The binder, an antibody Fv, covered a mostly helical surface of the YebG protein, where many acidic side chains lay among leucines, methionines and a few basic residues. All structures and outcomes described here were computed predictions, and none was confirmed by experiment.

Target sequence: MGVKALYYSERDGLDMALKNPDKMLFSSKAEADARDKVLELSEEITTFLQRKVGGLSEELAEQCALAIAEEKDLFTKAMKKPELLNETVEAE

Starting binder: VH: EVQLVQSGAEVKKPGESLKISCKGSGYTLKFRQFGWVRQMPGKGLEWMGIIILDIDYIRYSPSFQGQVTISADKSITTAYLQWSSLKASDTAMYYCARNRDGIPFAYWGQGTLVTVSS VL: DIVMTQTPLSSPVTLGQPASISCRSSQSLYFKFRSSFLSWLQQRPGQPPRLLIYDASRRASGVPDRFSGSGAGTDFTLKISRVEAEDVGVYYCMQTLSIAQTFGGGTKVEIK

Predicted complex (target, then binder):
């Protein structure tokens, strides 16, 4: 039996990663690092939204922030071509 | 479609051993997991433990640690719940369940009734 | 362990009237960037449990609109806007924050 290494973002935590291994438990450090960076960006977007939008709850700001951060490449492209955000994809 | 099919009802005497099974099908995820839940007659639900086949991970509820054994056969995507020596207090319905894409306990087996009486 | 306290133990309801079930956890079920990790299960007589609500307020597939979940942190509510005969059964809340998940004691909904 050889050595096996699994990686997770400490922003998710081990218990959460073990509960959701398909999305939060990775076989490479690079994948885990990429997830950690998405969550870090989510923290910054949360703070930004709460500063700019009065009355926005922390929970709702966090949900919006994660949705944006998970699509950061799309949002970057959409700065030049806004219609890309709402391009038709399979329902949802 | 995802299905969890459990082994049939068991009638046993105290002191006997028993191994019941839960076979999963329709798994499309890279990690196959099974949870076990006990429901004593007329009572609520109790989480017993979880097994994640693909990483050989088992976690027991503190109440069930040392009382049962959770195991699996990865080649047939089947989880097991096992007693070395049954007690009358083990009489209960036993369910297996699993998550779907982070949705906890989205799928449930039909249950296995275990009756232990002298 | 996260203790889940569920009230009432029994909820007899007139057909077509609303029902409301409360669940309280011993610690916050909120997880950053997510919602609160609270689920509601329904167990009809003689059947296995069925998932109704996850993440405090999201309906599982095939669950009618008359079921709604609300709450965050430590206090949660399941509402049935208009109880139908098929809604008879026992309802459980369940915390799913920890891998060692725990259930509330159950609330029996019955038609009076």
């Amino acid at each position: 039996m050889g050595v096996k290494a699994l990686y997770y973002s400490e922003r998710d935590g081990l218990d959460m990663a073990l509960k959701n291994p398909d999305k939060m438990l990775f076989s490479s450090k690079a994948e885990a690092d990429a997830r950690d960076k998405v969550l870090e960006l989510s923290e910054e977007i949360t703070t930004f939204l709460q500063r700019k939008v009065g009355g926005l709850s922390e929970e709702l700001a966090e949900q919006c922030a994660l949705a944006i951060a998970e699509e950061k490449d799309l949002f970057t492209k959409a700065m030049k071509k806004p219609e890309l955000l709402n391009e038709t994809v399979e329902a949802e | 479609e995802v299905q969890l099919v459990q082994s049939g009802a068991e009638v046993k005497k105290p002191g006997e051993s028993l191994k019941i099974s839960c076979k999963g099908s329709g798994y499309t995820l890279k990690f196959r997991q099974f949870g076990w839940v006990r429901q004593m007659p007329g009572k609520g639900l109790e989480w017993m433990g979880i097994i994640i086949l693909d990483i050989d991970y088992i976690r027991y509820s503190p109440s069930f640690q040392g009382q049962v054994t959770i195991s699996a056969d990865k080649s047939i995507t089947t989880a097991y719940l096992q007693w070395s020596s049954l007690k009358a207090s083990d009489t209960a319905m036993y369910y297996c369940a699993r998550n779907r894409d982070g949705i906890p306990f989205a799928y449930w087996g039909q249950g296995t009734l275990v009756t232990v009486s002298s | 362990d996260i203790v889940m306290t569920q009230t009432p133990l029994s909820s007899p309801v007139t057909l077509g009237q609303p029902a409301s079930i409360s669940c309280r956890s011993s610690q916050s079920l909120y997880f950053k960037f997510r919602s609160s990790f609270l689920s509601w299960l329904q167990q009809r007589p003689g059947q296995p449990p069925r998932l109704l609500i996850y993440d405090a307020s999201r309906r599982a597939s095939g669950v009618p609109d008359r079921f709604s979940g609300s709450g965050a942190g430590t206090d949660f509510t399941l509402k049935i806007s208009r109880v139908e005969a098929e809604d008879v059964g026992v309802y459980y809340c369940m915390q799913t924050l920890s891998i060692a998940q725990t259930f509330g004691g159950g609330t029996k909904v019955e038609i009076k």

Numbering runs sequentially along each chain and follows no antibody scheme. Binder residues are marked heavy-chain or light-chain, and all others belong to the target. Each candidate was built on, and compared with, the best design up to that point, called the parent sequence.

## Candidate 1: light-chain T96D

Light-chain T96, in CDR-L3, made a backbone hydrogen bond to target K19. With T96D, the complex was predicted to form about as readily as before, and the parent sequence stayed. Aspartate kept the bond, probably because a main-chain contact depends little on the side chain. New contacts elsewhere, with D15 and N20, brought no evident benefit.

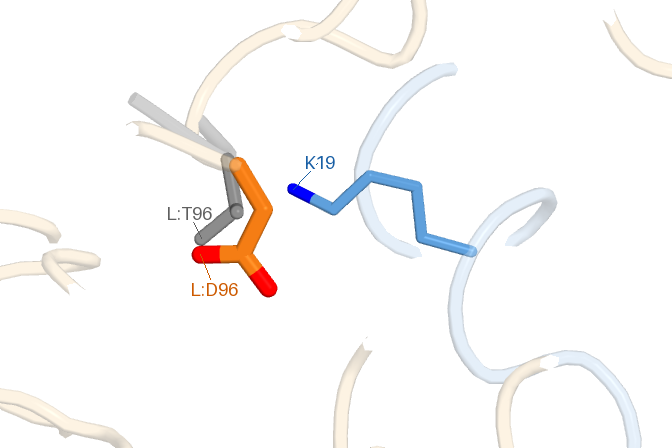
Light-chain T96D is shown beside target K19, with the old side chain gray, the new one orange and the target blue. In every panel, a dashed line is a polar contact in that particular model; the text counts only contacts that most of the models share.

## Candidate 2: light-chain I99L

Light-chain I99, also in CDR-L3, rested against target L18 and K19. I99L was predicted to leave binding essentially unchanged and was not kept. Leucine additionally reached D15, which formed a salt bridge with heavy-chain R59, but the two isomers apparently served this patch similarly.

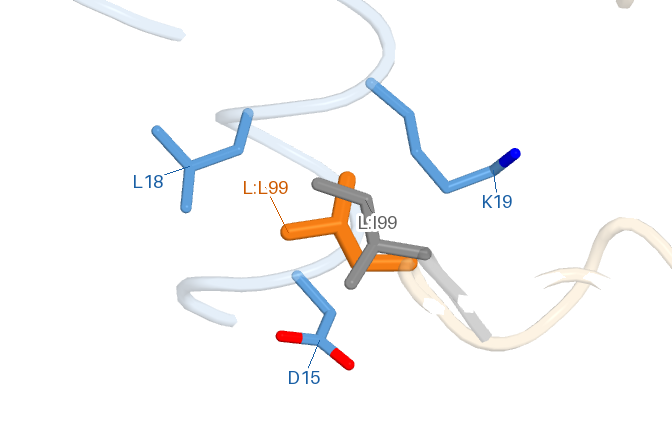
Light-chain I99L is shown with target D15, L18 and K19.

## Candidate 3: light-chain F37Q + I99L

Light-chain F37, in CDR-L1, lay against target M16, and light-chain I99 against L18 and K19. The variant showed improved predicted binding and became the parent sequence.

Glutamine still touched M16. Leucine added packing and a backbone hydrogen bond to D15, and the heavy-chain R59 salt bridge reappeared. Because the leucine alone had been neutral, the gain probably came from the glutamine, by itself or with the leucine. The contacts did not reveal why.

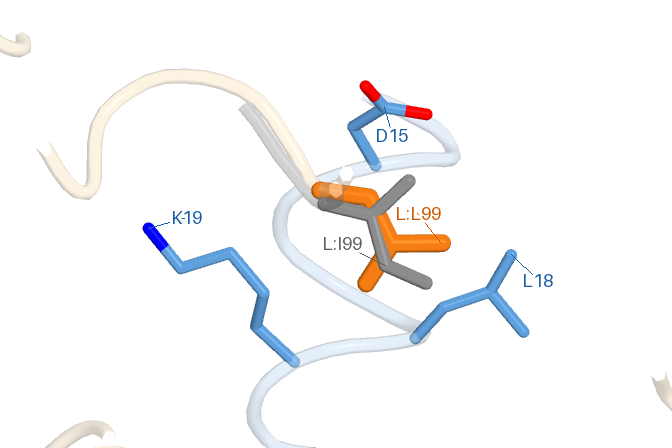
Light-chain I99L is drawn beside target D15, L18 and K19.

## Candidate 4: heavy-chain F31V + light-chain L99F

Heavy-chain F31, in CDR-H1, covered target P21, D22 and L25 and made a backbone hydrogen bond to D22. Light-chain L99 touched D15, L18 and K19. Next to the parent sequence, the variant was modelled to bind worse and was dropped.

Valine reached only P21, and both it and heavy-chain K30 lacked the earlier backbone bonds to D22. The new light-chain phenylalanine kept its packing but lost the bond to D15. Valine may have been too short to seat its loop, although either edit could have contributed.

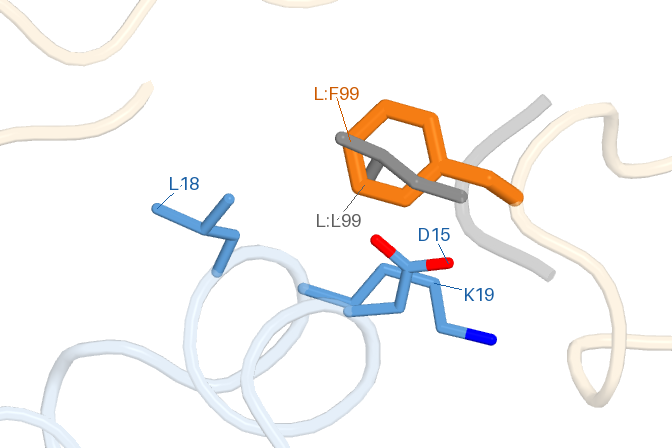
Light-chain L99F is shown with target D15, L18 and K19.

## Candidate 5: heavy-chain K30I + Y57R

Heavy-chain K30, in CDR-H1, made a backbone hydrogen bond to target D22, while heavy-chain Y57, in CDR-H2, leaned on L18. The variant was expected to bind far more weakly than the parent sequence and was discarded.

Isoleucine found no lasting contact, and arginine only grazed L14 and L18. Heavy-chain F31 also let go of D22, and heavy-chain N99 lost its bond to the K19 backbone. Disturbing two loops together plausibly loosened much of the heavy chain's hold.

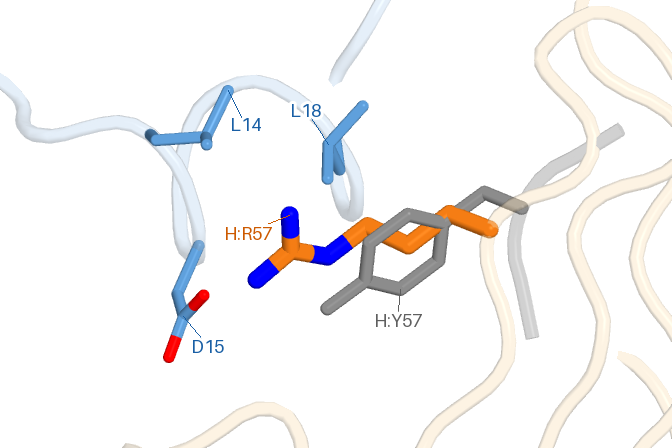
Heavy-chain Y57R is shown near target L14, D15 and L18, with the old binder laid onto the new pose.

## Candidate 6: heavy-chain Y57S + D101Y

Heavy-chain Y57 contacted target L18, whereas heavy-chain D101, in CDR-H3, only skimmed N20 and K23. Predicted affinity went down, so the parent sequence stayed.

The new tyrosine lay against K23, but serine hardly reached L18. Both replacements of heavy-chain Y57 had thus weakened that contact, suggesting that a broad ring suited the nonpolar leucine, though neither was tested alone.

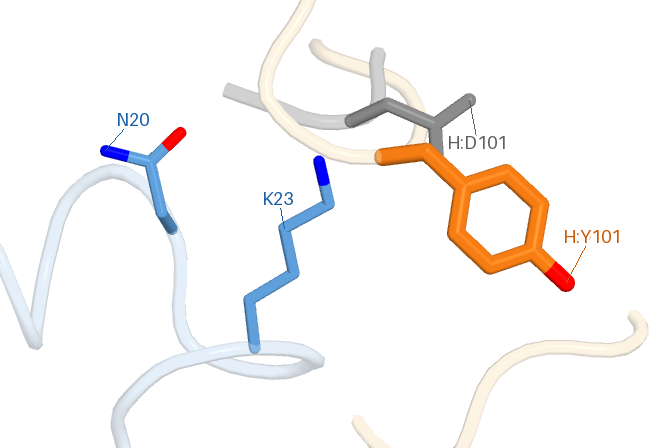
Heavy-chain D101Y is shown with target N20 and K23.

## Candidate 7: heavy-chain G102L + light-chain R34Y

Heavy-chain G102, in CDR-H3, scarcely met target K19 and N20. Light-chain R34, in CDR-L1, made a backbone hydrogen bond to Q63. With both edits, the complex was predicted to form more readily, and this became the parent sequence.

Leucine settled against N20 and K23, with a backbone bond to N20. Tyrosine kept the Q63 bond, contacted M24 and L66, and hydrogen-bonded to R35, whose positive charge had been close to the binder's arginine in the starting design. Added packing and relief of repulsion were both plausible causes, and the two edits' shares could not be separated.

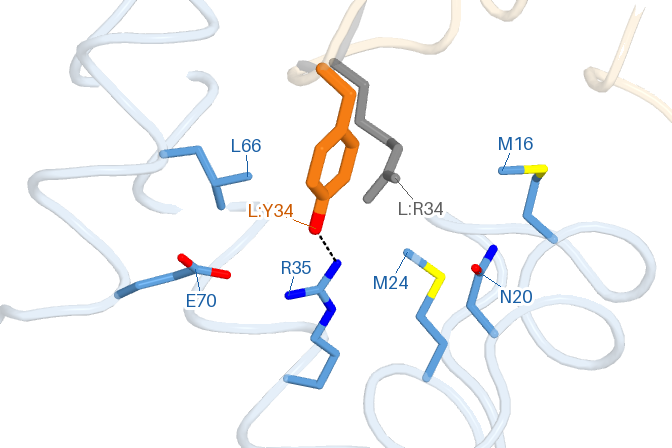
Light-chain R34Y is shown among target residues including M24, R35 and L66.

## Candidate 8: heavy-chain L29N

Heavy-chain L29, in CDR-H1, sat against target D22. The variant was computed to bind about as well as the parent sequence and was not adopted. Asparagine made the same contact, which suggested that the position did not require a hydrophobic side chain.

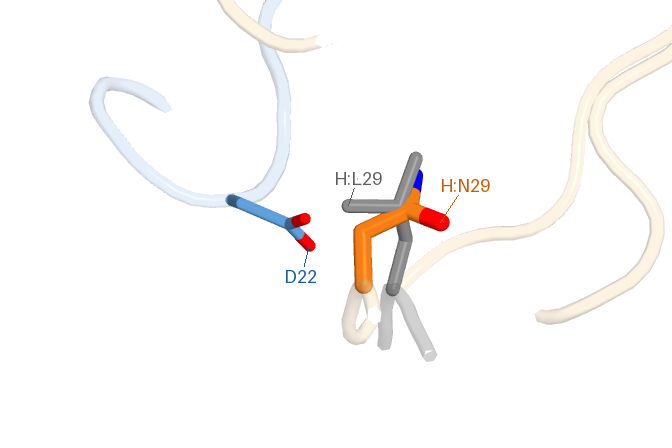
Heavy-chain L29N is shown beside target D22.

## Candidate 9: heavy-chain K30H + light-chain F33W

Heavy-chain K30 touched target D22 and made a backbone bond to it. Light-chain F33, in CDR-L1, nestled among L39, S42, E43, E62 and L66. The pair of edits was predicted to make a poorer binder and was rejected.

Histidine kept only faint contact with D22. Tryptophan retained its neighbours and added R11, but light-chain F31 lost M24 and light-chain Y34 lost its Q63 bond. The larger ring may have shifted CDR-L1, the weakened D22 contact may have mattered, or both.

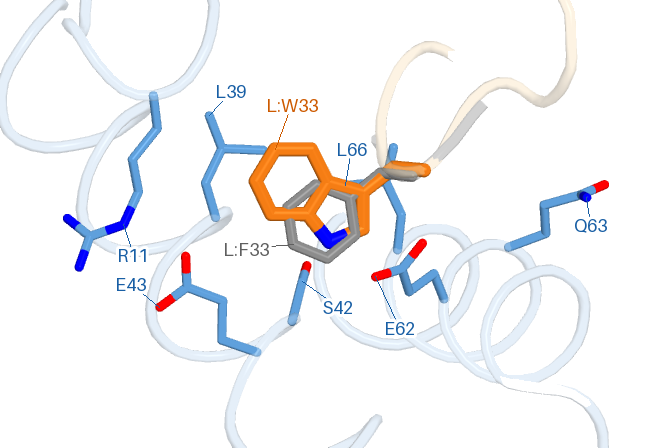
Light-chain F33W is shown among target residues including R11, L39, S42, E43 and L66.

## Candidate 10: light-chain Y30Q + L97Q

Light-chain Y30, in CDR-L1, lay across target E59 and E62 and hydrogen-bonded to E62. Light-chain L97, in CDR-L3, merely brushed M16. The variant showed greatly reduced predicted binding and was dropped.

Light-chain Q30 touched only E59, and light-chain Q97 grazed K19. Nearby, light-chain K32 lost its packing and salt bridge with E62. Losing the ring and its hydrogen bond seemed the likelier cause, but the edits were not separated.

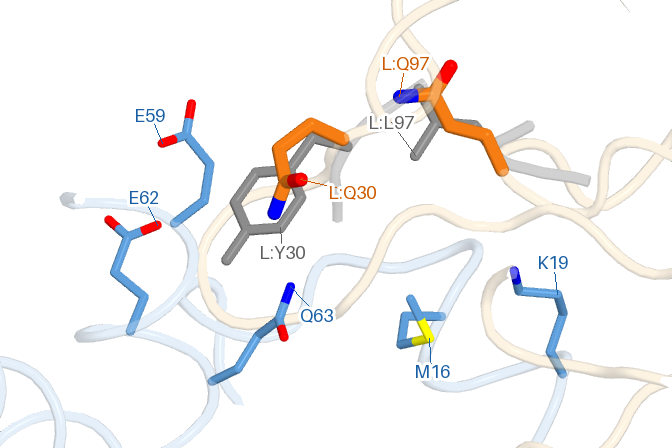
Light-chain Y30Q + L97Q is shown with target M16, K19, E59, E62 and Q63.

## Candidate 11: light-chain F31M + K32N

In CDR-L1, light-chain F31 covered target D12, M16 and M24, and light-chain K32 formed a salt bridge with E62. The variant was modelled to bind worse than the parent sequence, which stayed.

Methionine kept only M16, while the shorter, neutral asparagine hardly reached E62. Light-chain Q101 also lost a hydrogen bond to K19. Reduced packing and the removal of a positive charge from an acidic surface could each have contributed.

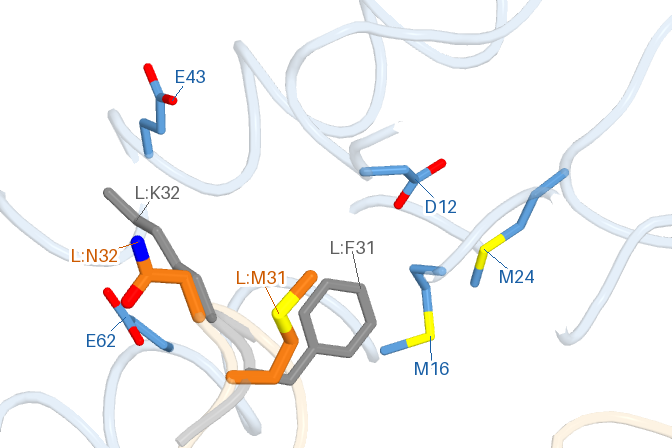
Light-chain F31M + K32N is shown with target D12, M16, M24, E43 and E62.

## Candidate 12: light-chain F31H

Light-chain F31, still against target D12, M16 and M24, was now edited alone. The variant was expected to bind more tightly and became the parent sequence.

Histidine kept D12 and M16 and hydrogen-bonded to the D12 backbone. Light-chain Y34 also bonded to D12, and light-chain F33 reached R11, although light-chain K32 lost its E62 salt bridge. Histidine probably suited this partly polar site because it offered both a flat ring and hydrogen-bonding nitrogens.

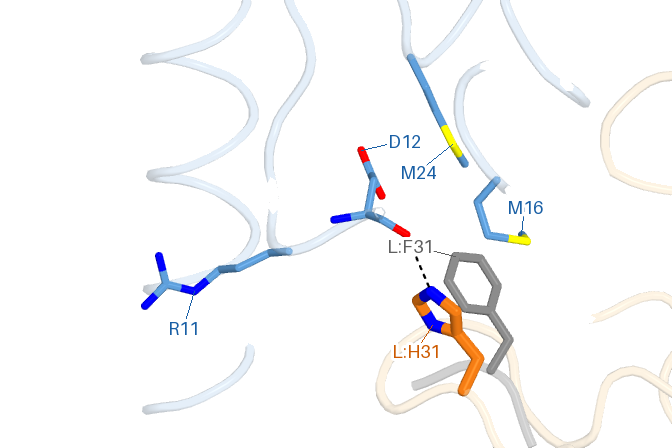
Light-chain F31H is shown with target R11, D12, M16 and M24.

## Candidate 13: heavy-chain Q33V + light-chain S36N

Heavy-chain Q33, in CDR-H1, hydrogen-bonded to the backbone of target K19, and light-chain S36, in CDR-L1, lightly touched E59. Predicted affinity stayed about level, and neither edit was kept.

Valine exchanged the hydrogen bond for contact with P21, perhaps an even trade. Asparagine remained at the fringe of E59.

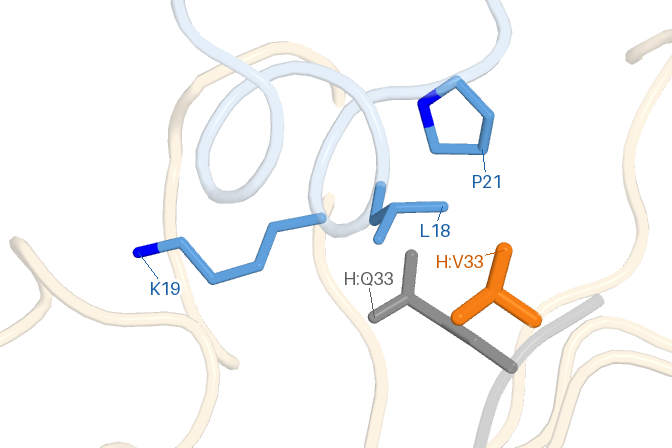
Heavy-chain Q33V is shown with target L18, K19 and P21.

## Candidate 14: light-chain Y30H

Light-chain Y30 rested on target E59 and hydrogen-bonded to E62. With Y30H, the complex was predicted to form more readily, and the edit entered the parent sequence.

Histidine preserved both contacts, whereas glutamine had earlier lost E62. Light-chain S36 also gained hydrogen bonding to E59. The smaller ring may have let the loop settle closer to this acidic helix while keeping the E62 bond.

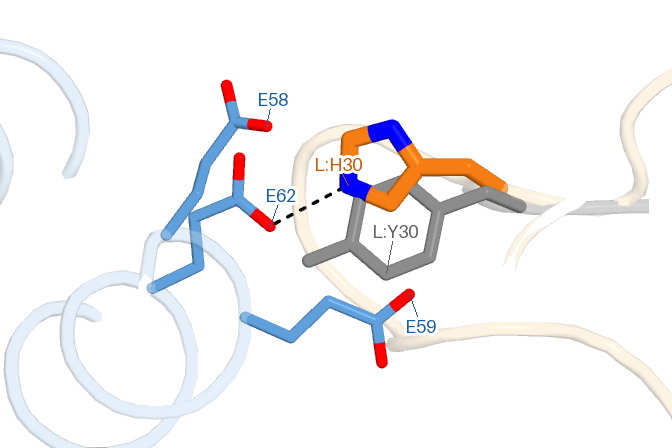
Light-chain Y30H is shown with target E58, E59 and E62.

## Candidate 15: heavy-chain F31Y + light-chain S35G

Heavy-chain F31 covered target P21, D22 and L25, and light-chain S35, in CDR-L1, hydrogen-bonded to Q63. The edits were predicted to leave binding about the same and were not carried forward.

Tyrosine lost L25 but kept P21, D22 and the backbone bond to D22. Glycine gave up Q63 and only skimmed E59. Neither lost contact appeared essential.

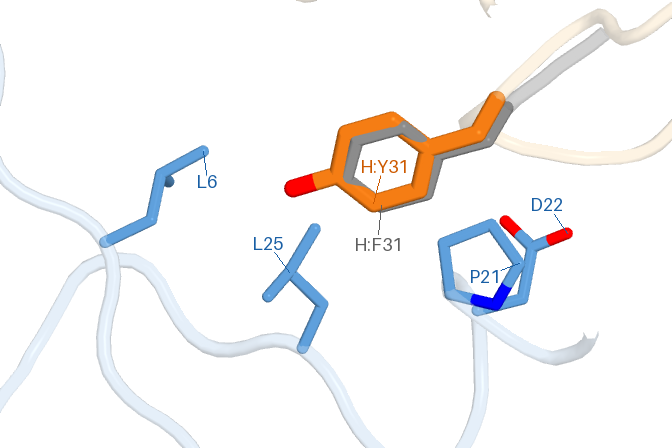
Heavy-chain F31Y is shown with target L6, P21, D22 and L25.

## Candidate 16: heavy-chain F31Y + light-chain H31F

Heavy-chain F31 again started on target P21, D22 and L25, while light-chain H31 touched D12 and M16 and bonded to the D12 backbone. The variant showed sharply reduced predicted binding and was discarded.

Tyrosine behaved as in candidate 15. The restored light-chain phenylalanine lacked the D12 bond, and light-chain Y34 lost packing there. Contacts from light-chain S98 and Q101 to K19 also disappeared. Read with candidates 12 and 15, this pointed mainly to the loss of histidine, though the combination may have deepened the effect.

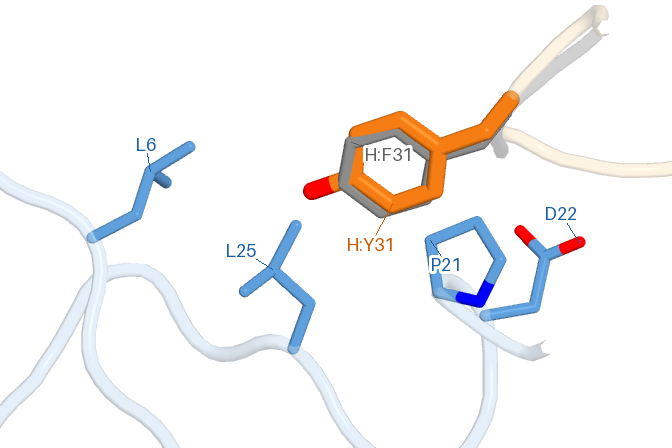
Heavy-chain F31Y is drawn beside target L6, P21, D22 and L25.

## Candidate 17: light-chain F33L

Light-chain F33 lay against target R11, L39, S42 and E43. Next to the parent sequence, the variant was computed to bind worse and was not kept.

Leucine held only R11 and L39. Light-chain H30 lost its packing with E59 and light-chain H31 with M16, and new hydrogen bonds from light-chain S35 evidently did not compensate. Leucine was probably too small to span the site as the phenyl ring had.

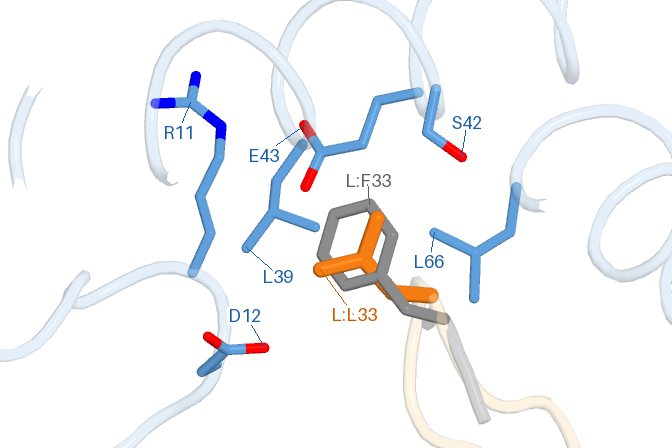
Light-chain F33L is shown with target R11, D12, L39, S42, E43 and L66.

## The resulting design and what the predictions favored

Candidate 14 was the best overall. It carried heavy-chain G102L and light-chain Y30H + F31H + R34Y + F37Q + I99L, and it was predicted to bind far better than the starting design, with a confidently modelled interface.

Final binder: VH: EVQLVQSGAEVKKPGESLKISCKGSGYTLKFRQFGWVRQMPGKGLEWMGIIILDIDYIRYSPSFQGQVTISADKSITTAYLQWSSLKASDTAMYYCARNRDLIPFAYWGQGTLVTVSS VL: DIVMTQTPLSSPVTLGQPASISCRSSQSLHHKFYSSQLSWLQQRPGQPPRLLIYDASRRASGVPDRFSGSGAGTDFTLKISRVEAEDVGVYYCMQTLSLAQTFGGGTKVEIK

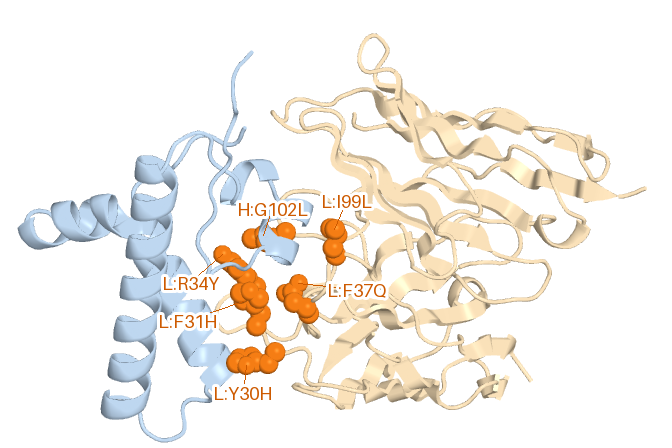
The whole final complex is shown with the target pale blue, the binder pale orange and the side chains that differ from the start as orange spheres.

The predictions favored a CDR-L1 rich in rings, most of them able to hydrogen-bond. Histidine at light-chain 30, facing target E59 and E62, and at light-chain 31, facing D12 and M16, each had support from a single edit. So did phenylalanine over leucine at light-chain 33, against L39, S42 and E43. Paired edits gave less direct support to light-chain K32 near the target's glutamates, light-chain Y34 among M24, R35 and L66, and light-chain Q37 beside M16.

Along target D15 to L25, the favored designs combined backbone hydrogen bonds with nonpolar cover. Heavy-chain K30 and an aromatic residue at heavy-chain 31 held D22, heavy-chain Y57 and light-chain L99 covered L18, and heavy-chain L102 lay over N20, K23 and M24.

The predictions argued against replacing the interface rings at heavy-chain 31 and 57 or light-chain 30, 31 and 33 with small or flexible side chains, and against giving up the backbone bonds to D12 and D22. Tryptophan at light-chain 33 and a positive charge near target R35 also looked unpromising, though neither was isolated. Heavy-chain 29 and 33 and light-chain 35, 36 and 96 tolerated the edits tried but offered no predicted gain.